# Antibody variants against a Thalassospira UPF0102 protein

The binder, an antibody Fv, covers a surface formed by a short stretch of helix, nearby strands and their adjoining loops. The target is the UPF0102 protein SAMN05428964_102431 from Thalassospira.

Target sequence: MKSGRTARNAGIYERRKAERTGRRAEWVCTLWLRLCGYRILATRFRCPVGEIDIIAQKGNLIAAVEVKNRRNIYDALNALRPKQQQRIARALSTFATRIGHHGDLRFDIIAISNGWRLKHLKNAWML

Starting binder: VH: QVQLVQSGAEVKKPGASVKVSCKASGYTFQDHEMHWVRQAPGQGLEWMGEINPKNGKAKYNEKFKGKATMTSDTSASTAYMELSSLRSDDTAVYYCARDKDFGRGFDYWGQGTTVTVSS VL: DIVMTQSPSTLSASVGDRVTITCKASQSVYGGLAWYQQKPGKAPKLLISDASTLQSGVPSRFSGSGSGTEFTLTISSLQPDDFATYFCQQLFLLPLTFGQGTKLEIK

Backbone model:
């Protein structure tokens, strides 16, 4: 589409910029999780019922990790709507079944800012 | 050394407005949210809201929506809070406080600005 | 809103005593809790972040513990300088909320 309509082109640019920022944040989070002893099972996992930023394993635990580019936990939590929480839970259940995992499941948030400062909130919500 | 210096005490009549300033020094102003906390005479602490100086966006405690307006001027390293339509129950000490980050608390506070509303 | 309830509201103790102040949240705030000390006419001072991490320059006689809904601030050996009002604060969800305060009086 070569429309070049200023509003539409500005929207595409802003979406692409946000997407690049999100990819860098997710990459930093995977590095942090590996340093903390997690094995990364998937990034940007998508299925018909939902999607998950990072799926990580440590022992008998598989965690769905949602990455939010925010300086504060309350901002990160507020950005994660109940509907999105449900979709993440369904997606993790699908992933766990697909790989035959019957151990523990956990839902985490990592708030990240300035490209590297982060806080890992384990067990951030429940079903 | 981080320092927050607030504007001086104010005495106002009901219906007036007041703008409290909070000048920051000793750190990169845009790297930390600034919070506003009020303390009525003999009472506890009440969170009013925050301003993010990096993007200029404020978030308010619902109780103070329409009462308080929070802004910042990054070039002056200064946060502002304006209170409108003052009432006698707005009499309090108003503090600015720096967010440490990631829900770790407010590590530096201004000295407080006493606002007295009386007829 | 998350309600933070402190107990006791007032506490009298002697120098050298071990003092414990409790803060209860109406729902889990995980470890998103801070403790403050405030003396008359002064701004609050951060003592503890993340429920248990001492702020730099805070004496080691102060300690914090707890997670979820119940938290404690402990002063292991009370000093004259510790006469103050103490507040907990949750920083887990907006609006951020403080406990009502505990006034610590020295006998």
């Amino acid at each position: 589409m070569k429309s070049g309509r200023t509003a539409r082109n500005a929207g595409i640019y802003e979406r692409r910029k946000a997407e690049r920022t999100g990819r860098r944040a997710e990459w930093v989070c995977t590095l942090w999780l590996r340093l903390c002893g997690y094995r990364i099972l998937a990034t940007r996992f998508r299925c018909p019922v939902g999607e998950i930023d990072i799926i990580a394993q440590k022992g008998n635990l598989i965690a769905a990790v949602e990455v939010k580019n925010r300086r504060n936990i309350y901002d990160a939590l507020n950005a994660l709507r109940p509907k999105q929480q449900q979709r993440i839970a369904r997606a993790l259940s699908t992933f766990a079944t697909r790989i035959g995992h019957h151990g523990d499941l956990r839902f985490d948030i990592i708030a990240i800012s300035n490209g590297w400062r982060l806080k890992h909130l384990k067990n951030a919500w429940m079903l | 050394q981080v320092q927050l210096v607030q504007s001086g005490a104010e005495v106002k009549k009901p219906g007036a407005s007041v703008k409290v300033s909070c000048k920051a020094s000793g750190y990169t102003f845009q790297d930390h949210e600034m919070h506003w906390v009020r303390q009525a005479p003999g009472q506890g602490l009440e969170w009013m809201g925050e301003i993010n100086p990096k993007n200029g966006k404020a978030k308010y405690n619902e109780k103070f929506k329409g009462k308080a307006t929070m802004t910042s001027d990054t070039s002056a390293s200064t946060a502002y809070m304006e209170l409108s339509s003052l009432r006698s129950d707005d009499t309090a000490v108003y503090y600015c406080a720096r967010d440490k980050d990631f829900g770790r608390g407010f590590d530096y506070w201004g000295q407080g600005t006493t606002v007295t509303v009386s007829s | 809103d998350i309600v933070m309830t402190q107990s006791p509201s007032t506490l009298s103790a002697s120098v050298g005593d071990r003092v414990t102040i409790t803060c209860k949240a109406s729902q889990s705030v995980y470890g998103g809790l801070a403790w403050y000390q405030q003396k008359p006419g002064k701004a609050p001072k951060l003592l503890i972040s993340d429920a248990s991490t001492l702020q730099s320059g805070v004496p080691s006689r102060f300690s914090g513990s707890g997670s979820g809904t119940e938290f404690t601030l402990t002063i292991s050996s009370l000093q004259p300088d510790d006469f103050a009002t103490y507040f907990c604060q949750q920083l887990f969800l907006l609006p951020l909320t403080f406990g009502q305060g505990t006034k610590l009086e020295i006998k």

All structures and outcomes here are computed, so they are plausible predictions that no experiment has checked. Each round edits the parent sequence, meaning the best design so far. Binder residues are marked VH or VL and numbered sequentially along each chain; unmarked residues belong to the target.

## 1. How does VH Lys54Tyr fare?

It scores below the parent sequence. The CDR-H2 lysine sits near the similarly charged Arg71, so removing its charge might seem helpful. However, the tyrosine variant cannot be placed reliably on the target, and contacts do not explain the loss.

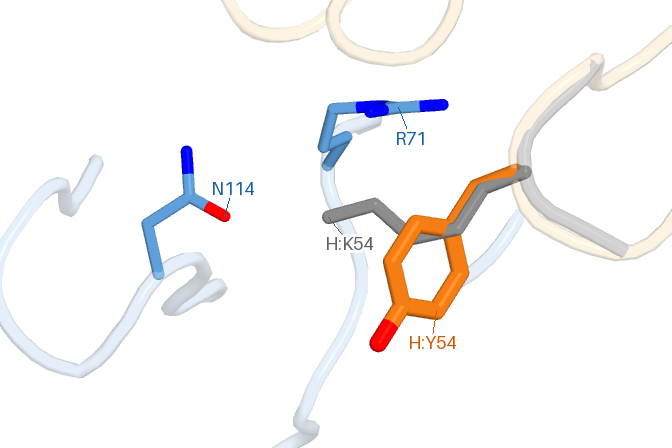
VH Lys54Tyr laid onto the parent's pose near Arg71 and Asn114, with the old side chain gray, the new one orange and target residues blue. Throughout, dashed lines are the polar contacts of just the one model drawn; the text counts only contacts that most of the models share.

## 2. What does VL Asp50Tyr do?

The variant scores below its parent. The CDR-L2 aspartate forms a salt bridge with Lys119, which neutral tyrosine cannot reproduce. That is a likely cost, although the new pose is uncertain.

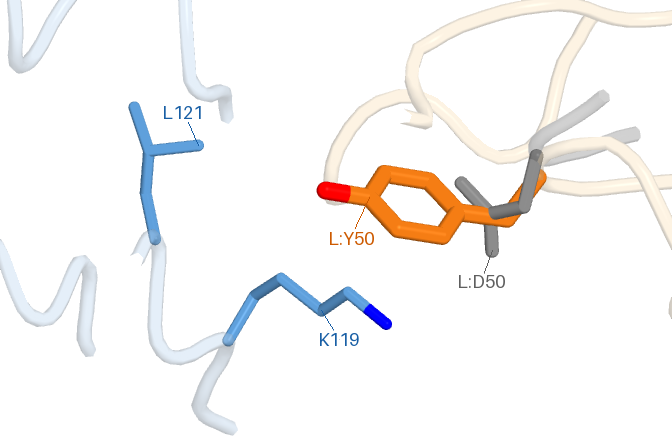
VL Asp50Tyr beside Lys119 and Leu121.

## 3. What happens with VH Lys59Tyr?

This also scores below the parent, so the starting design stays. The CDR-H2 lysine pairs with Asp75 on the target helix. Losing that salt bridge probably hurts, though no dependable pose shows what tyrosine does instead.

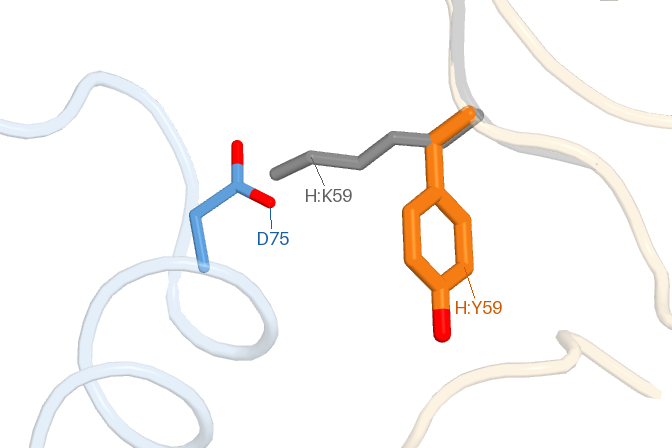
VH Lys59Tyr overlaid on the parent's pose near Asp75.

## 4. How does VL Tyr30His compare?

It scores far above the parent sequence and replaces it. The CDR-L1 tyrosine lies against Leu121, Asn123 and Ala124, hydrogen bonding to the backbone of the latter two. Histidine keeps only the Leu121 contact. A smaller ring may fit this edge more easily, but the contacts alone do not explain so large a gain.

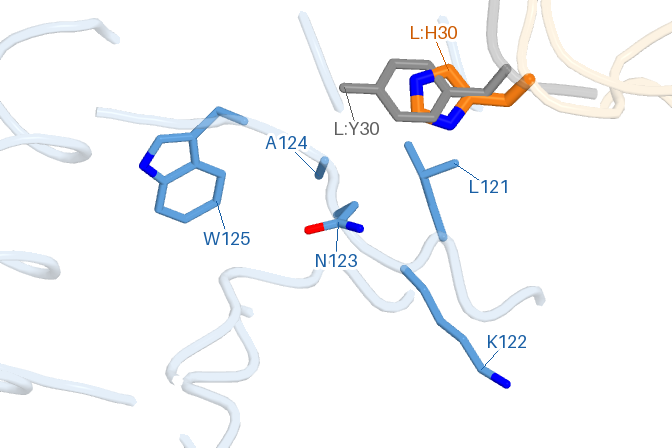
VL Tyr30His beside the target segment from Leu121 to Trp125.

## 5. What is the effect of VH Phe102Tyr?

The result scores far below the parent. In CDR-H3, phenylalanine nestles among Arg71, Ala111, Ile112, Arg117, Leu118 and Lys119, while its backbone hydrogen bonds to that of Arg71. The variant has no trustworthy pose. The added hydroxyl may lack room or a polar partner in this pocket.

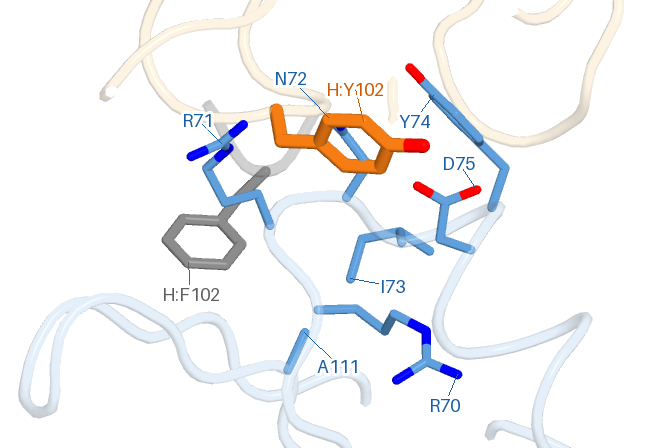
VH Phe102Tyr laid onto the parent's pose, with Arg70 through Asp75 and Ala111.

## 6. What about VH Phe102Leu?

Leucine scores above the parent and is carried forward. It preserves the backbone bond to Arg71 and most of the packing, exchanging Ile112 for Ser113. Elsewhere, VH Arg104 is no longer close to the like charge of Lys119, and VL His30 loses its Leu121 contact. Together with round 5, this suggests that the pocket prefers a compact, nonpolar side chain.

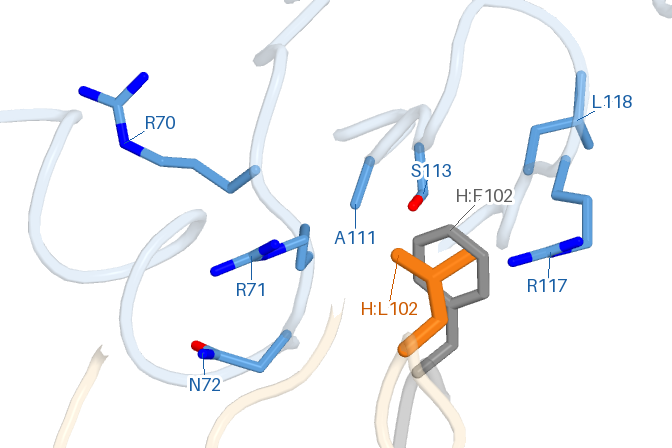
VH Phe102Leu among Arg71, Ala111, Ser113, Arg117 and Leu118.

## 7. How does VH Glu33Asp + VH Asn55Ser + VL Gly32Val fare?

The combination scores above the parent, and all three edits are kept. In CDR-H1, the shorter aspartate retains the Arg71 salt bridge, adds a hydrogen bond to Asn72 and avoids glutamate's close approach to the negative Asp75. The CDR-L1 valine rests against Ile73, which glycine only grazes. Neither residue at VH 55 makes lasting contact. Better charge placement and added packing could both contribute, but this round cannot separate them.

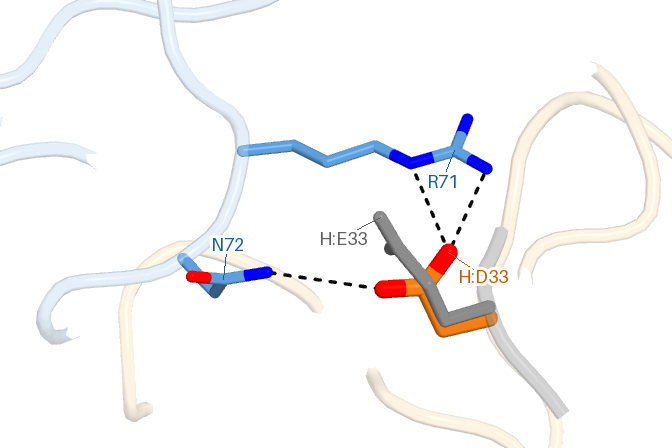
VH Glu33Asp with Arg71 and Asn72.

## 8. What does VL His30Asn do?

It scores about level with the parent, which keeps histidine. In this parent, histidine hydrogen bonds to the Lys122 backbone. Asparagine does the same and also contacts Leu121, so either polar side chain seems adequate.

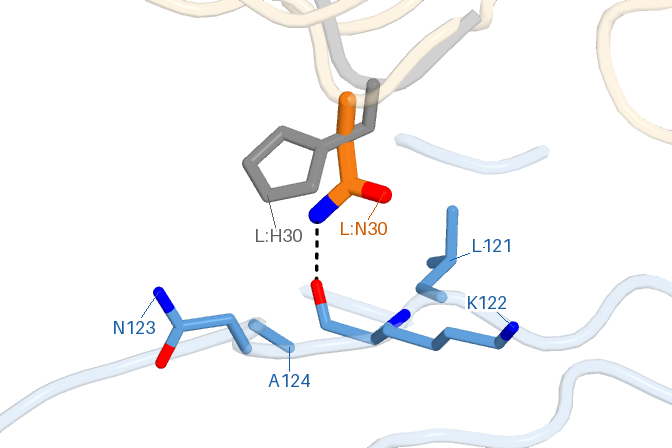
VL His30Asn alongside Leu121, Lys122, Asn123 and Ala124.

## 9. What happens with VH Asp101Gly?

The variant scores about the same as its parent and is not adopted. The CDR-H3 aspartate lies against Arg117 and forms a salt bridge with it, whereas glycine merely brushes Arg71 and Arg117. VH Leu102 also loses its Ser113 contact. A new backbone hydrogen bond from VH Lys100 to Arg117 may compensate, or the salt bridge may contribute little.

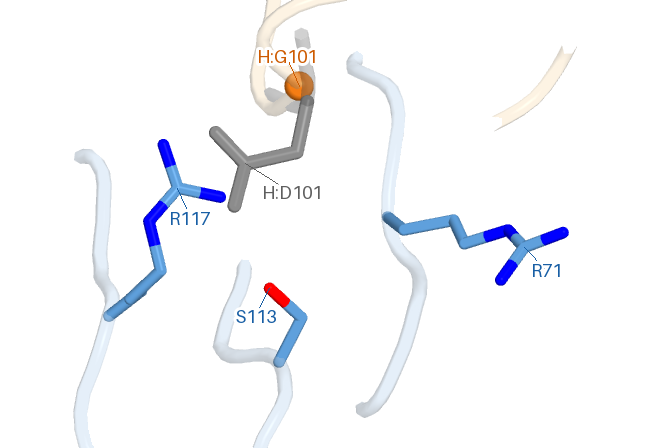
VH Asp101Gly near Arg71, Ser113 and Arg117.

## 10. How does VH Asp101Phe + VH Gly103Glu + VL Leu91Ile compare?

Together they score far below the parent. Phenylalanine keeps the Arg117 packing without the salt bridge. Glutamate presses against Asn72 and Ile73 and bonds to the Ile73 backbone, where glycine hardly makes contact. In CDR-L3, isoleucine skims Tyr74 but loses leucine's faint touch on Ile73.

Since round 9 tolerates losing the salt bridge, crowding or a partly buried charge in CDR-H3 seems a likelier cause, though no edit is isolated.

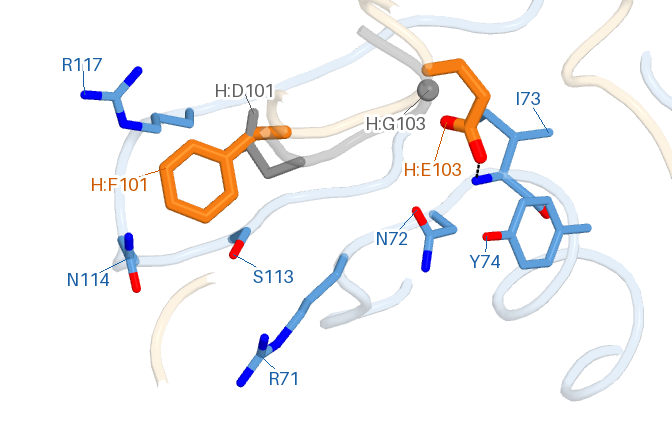
VH Asp101Phe + VH Gly103Glu amid Arg71, Asn72, Ile73 and Arg117.

## 11. What is the effect of VH Ser55Asn?

Restoring the starting residue scores on a par with the parent, so serine stays. Neither side chain holds a target contact from this CDR-H2 position. The gain in round 7 therefore probably comes from one or both of its other edits.

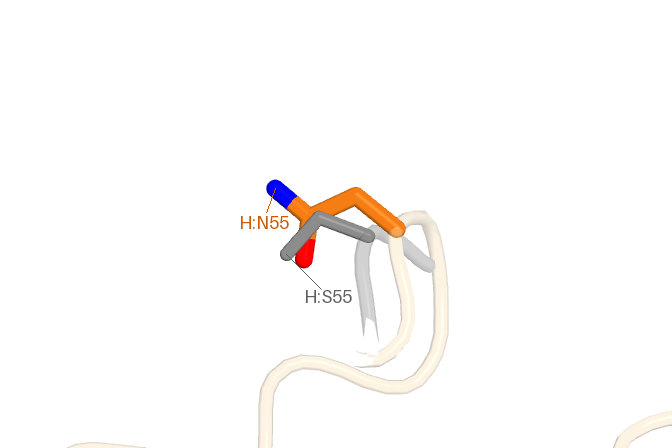
VH Ser55Asn, with no target residue near enough to draw.

## 12. What does VL Gly31Ala + VL Leu93Ile + VL Leu94Lys do?

This set scores far below the parent sequence. Alanine, like glycine, only grazes Lys119, while isoleucine makes firmer contact with Tyr74. Lysine trades leucine's packing against Tyr74 for a salt bridge to Asp75, and VH Glu50 also stops packing against that ring. Disturbing the enclosure of Tyr74 may outweigh the new charge pair, but the blame cannot be pinned on one edit.

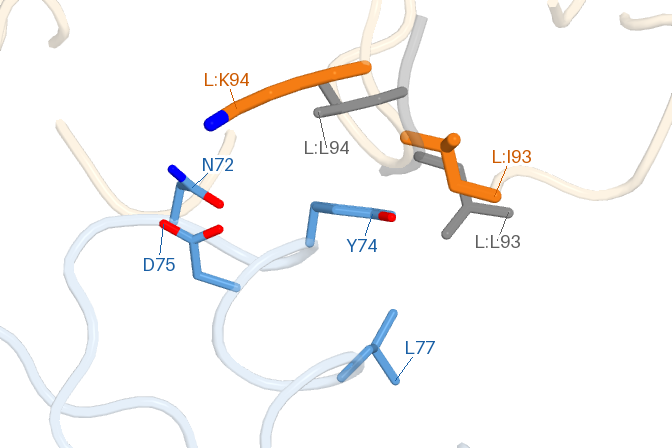
VL Leu93Ile + VL Leu94Lys with Asn72, Tyr74, Asp75 and Leu77.

## 13. How does VH Leu102Ile + VL His30Trp + VL Phe92Trp fare?

It scores below the parent. Isoleucine keeps the Arg71 backbone bond, loses Ser113 and reaches Ile73, Ile112 and Lys119. VL Trp30 preserves the bond to the Lys122 backbone, and VL Trp92 adds Leu121 to the existing Ile73 and Leu77 contacts. These contacts do not explain the drop, though bulky rings or isoleucine's branching near the backbone might strain the fit.

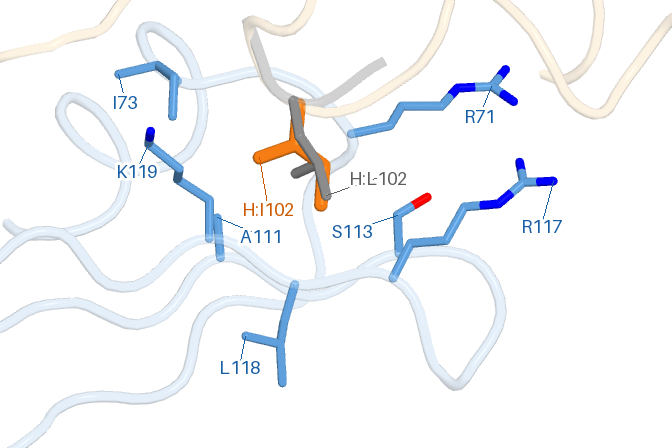
VH Leu102Ile among Arg71, Ile73, Ala111, Ser113 and Arg117 through Lys119.

## 14. What happens with VH Asp33Gln + VH Lys100Thr + VL Leu96Tyr?

The variant scores far below its parent, and the pose shifts. Glutamine loses aspartate's bonds to Arg71 and Asn72, threonine gives up a faint Arg117 contact, and tyrosine meets Pro48 where leucine met Tyr74. VH Glu50 also lets go of Tyr74, and VH Gln30 of Arg71. Removing the acid and enlarging a neighbor of Tyr74 may together dislodge the binder.

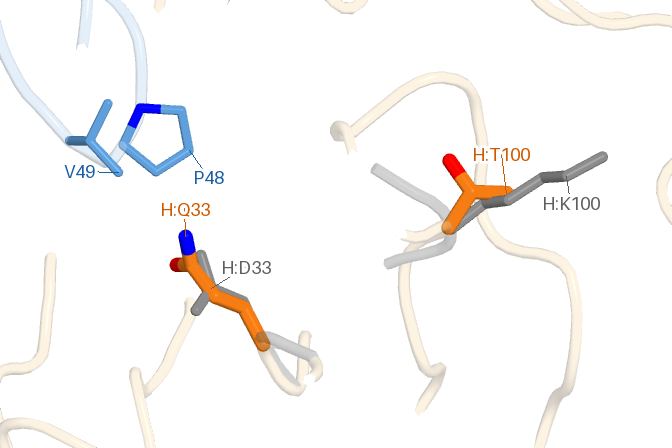
VH Asp33Gln + VH Lys100Thr near Pro48 and Val49, with the old binder laid onto the new pose.

## 15. How does VH Pro53Asn compare?

It scores roughly even with the parent, and proline remains. Both residues sit at the fringe of Arg71, suggesting that this CDR-H2 side chain matters little. VH Asp101 stops packing against Arg117, at no evident cost.

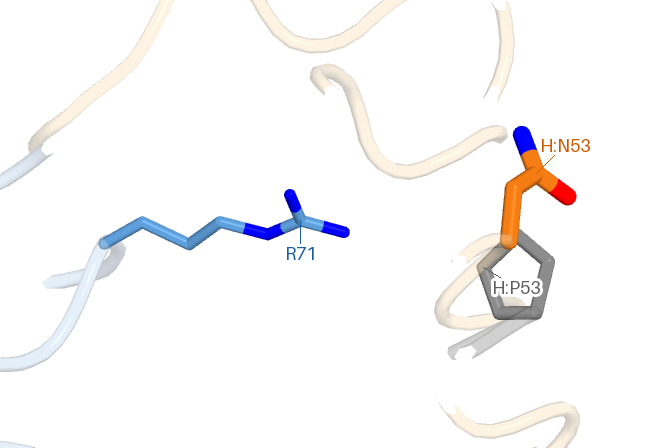
VH Pro53Asn beside Arg71.

## 16. What does VH Asp33Ala + VH Gly103Leu + VL His30Asn do?

These edits score far below the parent and yield no reliable pose. Alanine cannot make aspartate's bonds to Arg71 and Asn72, and leucine adds bulk beside Ile73. VL His30Asn alone is neutral in round 8, so suspicion falls on either or both VH edits.

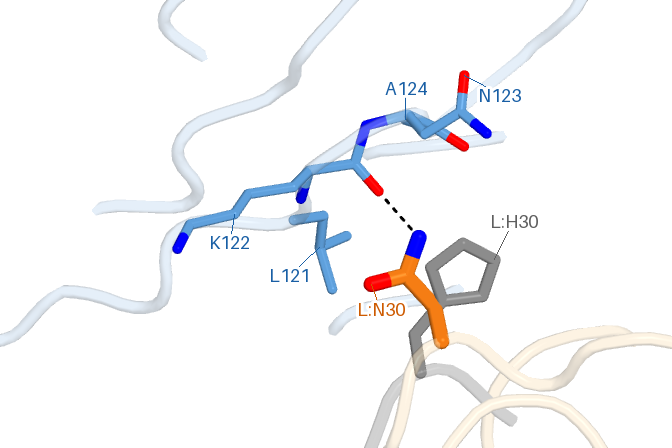
VL His30Asn next to the stretch from Leu121 to Ala124.

## 17. What is the effect of VL Phe92Tyr?

Tyrosine scores about the same as the parent, which is retained. Either CDR-L3 ring lies against Ile73 and Leu77. This helix face appears to accommodate a hydroxyl, unlike the pocket around VH 102.

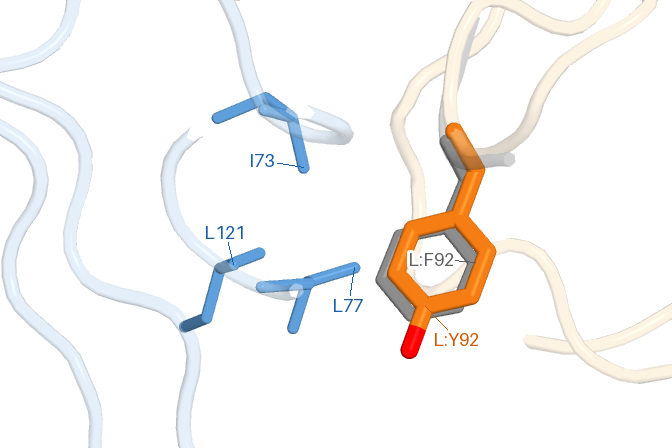
VL Phe92Tyr with Ile73, Leu77 and Leu121.

## Which design ranks highest?

The design from round 7 does, scoring far above the start. It carries VH Glu33Asp + VH Asn55Ser + VH Phe102Leu + VL Tyr30His + VL Gly32Val, and its interface is predicted with confidence.

Final binder: VH: QVQLVQSGAEVKKPGASVKVSCKASGYTFQDHDMHWVRQAPGQGLEWMGEINPKSGKAKYNEKFKGKATMTSDTSASTAYMELSSLRSDDTAVYYCARDKDLGRGFDYWGQGTTVTVSS VL: DIVMTQSPSTLSASVGDRVTITCKASQSVHGVLAWYQQKPGKAPKLLISDASTLQSGVPSRFSGSGSGTEFTLTISSLQPDDFATYFCQQLFLLPLTFGQGTKLEIK

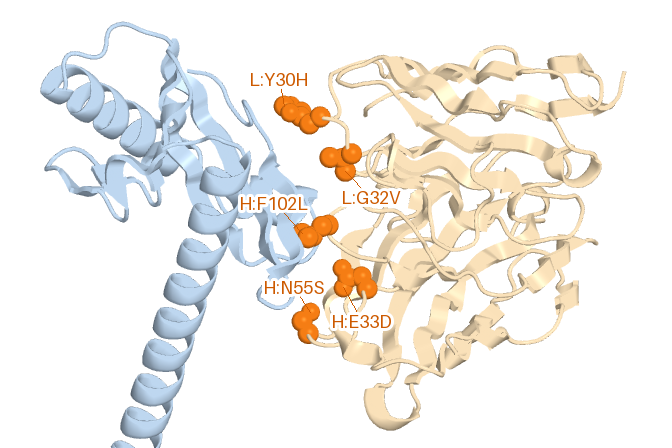
The final complex, with the target pale blue, the binder pale orange and side chains that differ from the start as orange spheres.

## What does this target want from a binder?

The predictions favor a compact hydrophobic residue at VH 102, with leucine best among those tried, seated between Arg71 and the target strands. They also favor complementary charges: VH Asp33 for Arg71, VH Lys59 for Asp75 and VL Asp50 for Lys119.

Along the helix, the preferred design offers nonpolar cover. VL Val32 meets Ile73, phenylalanine or tyrosine at VL 92 spans Ile73 and Leu77, and VL Leu94 and VL Leu96 flank Tyr74, which hydrogen bonds to VH Glu50. VL 30 does best with a modest polar residue, histidine or asparagine, while VH 53, 55 and 101 tolerate the single edits tried.

The predictions argue against tyrosine at VH 54, 59 or 102 and at VL 30 or 50. With less certainty, because the edits come in groups, they also discourage removing the acid at VH 33, enlarging VH Gly103, placing tryptophans at VL 30 and 92, or putting charged or bulky residues at VL 94 and 96.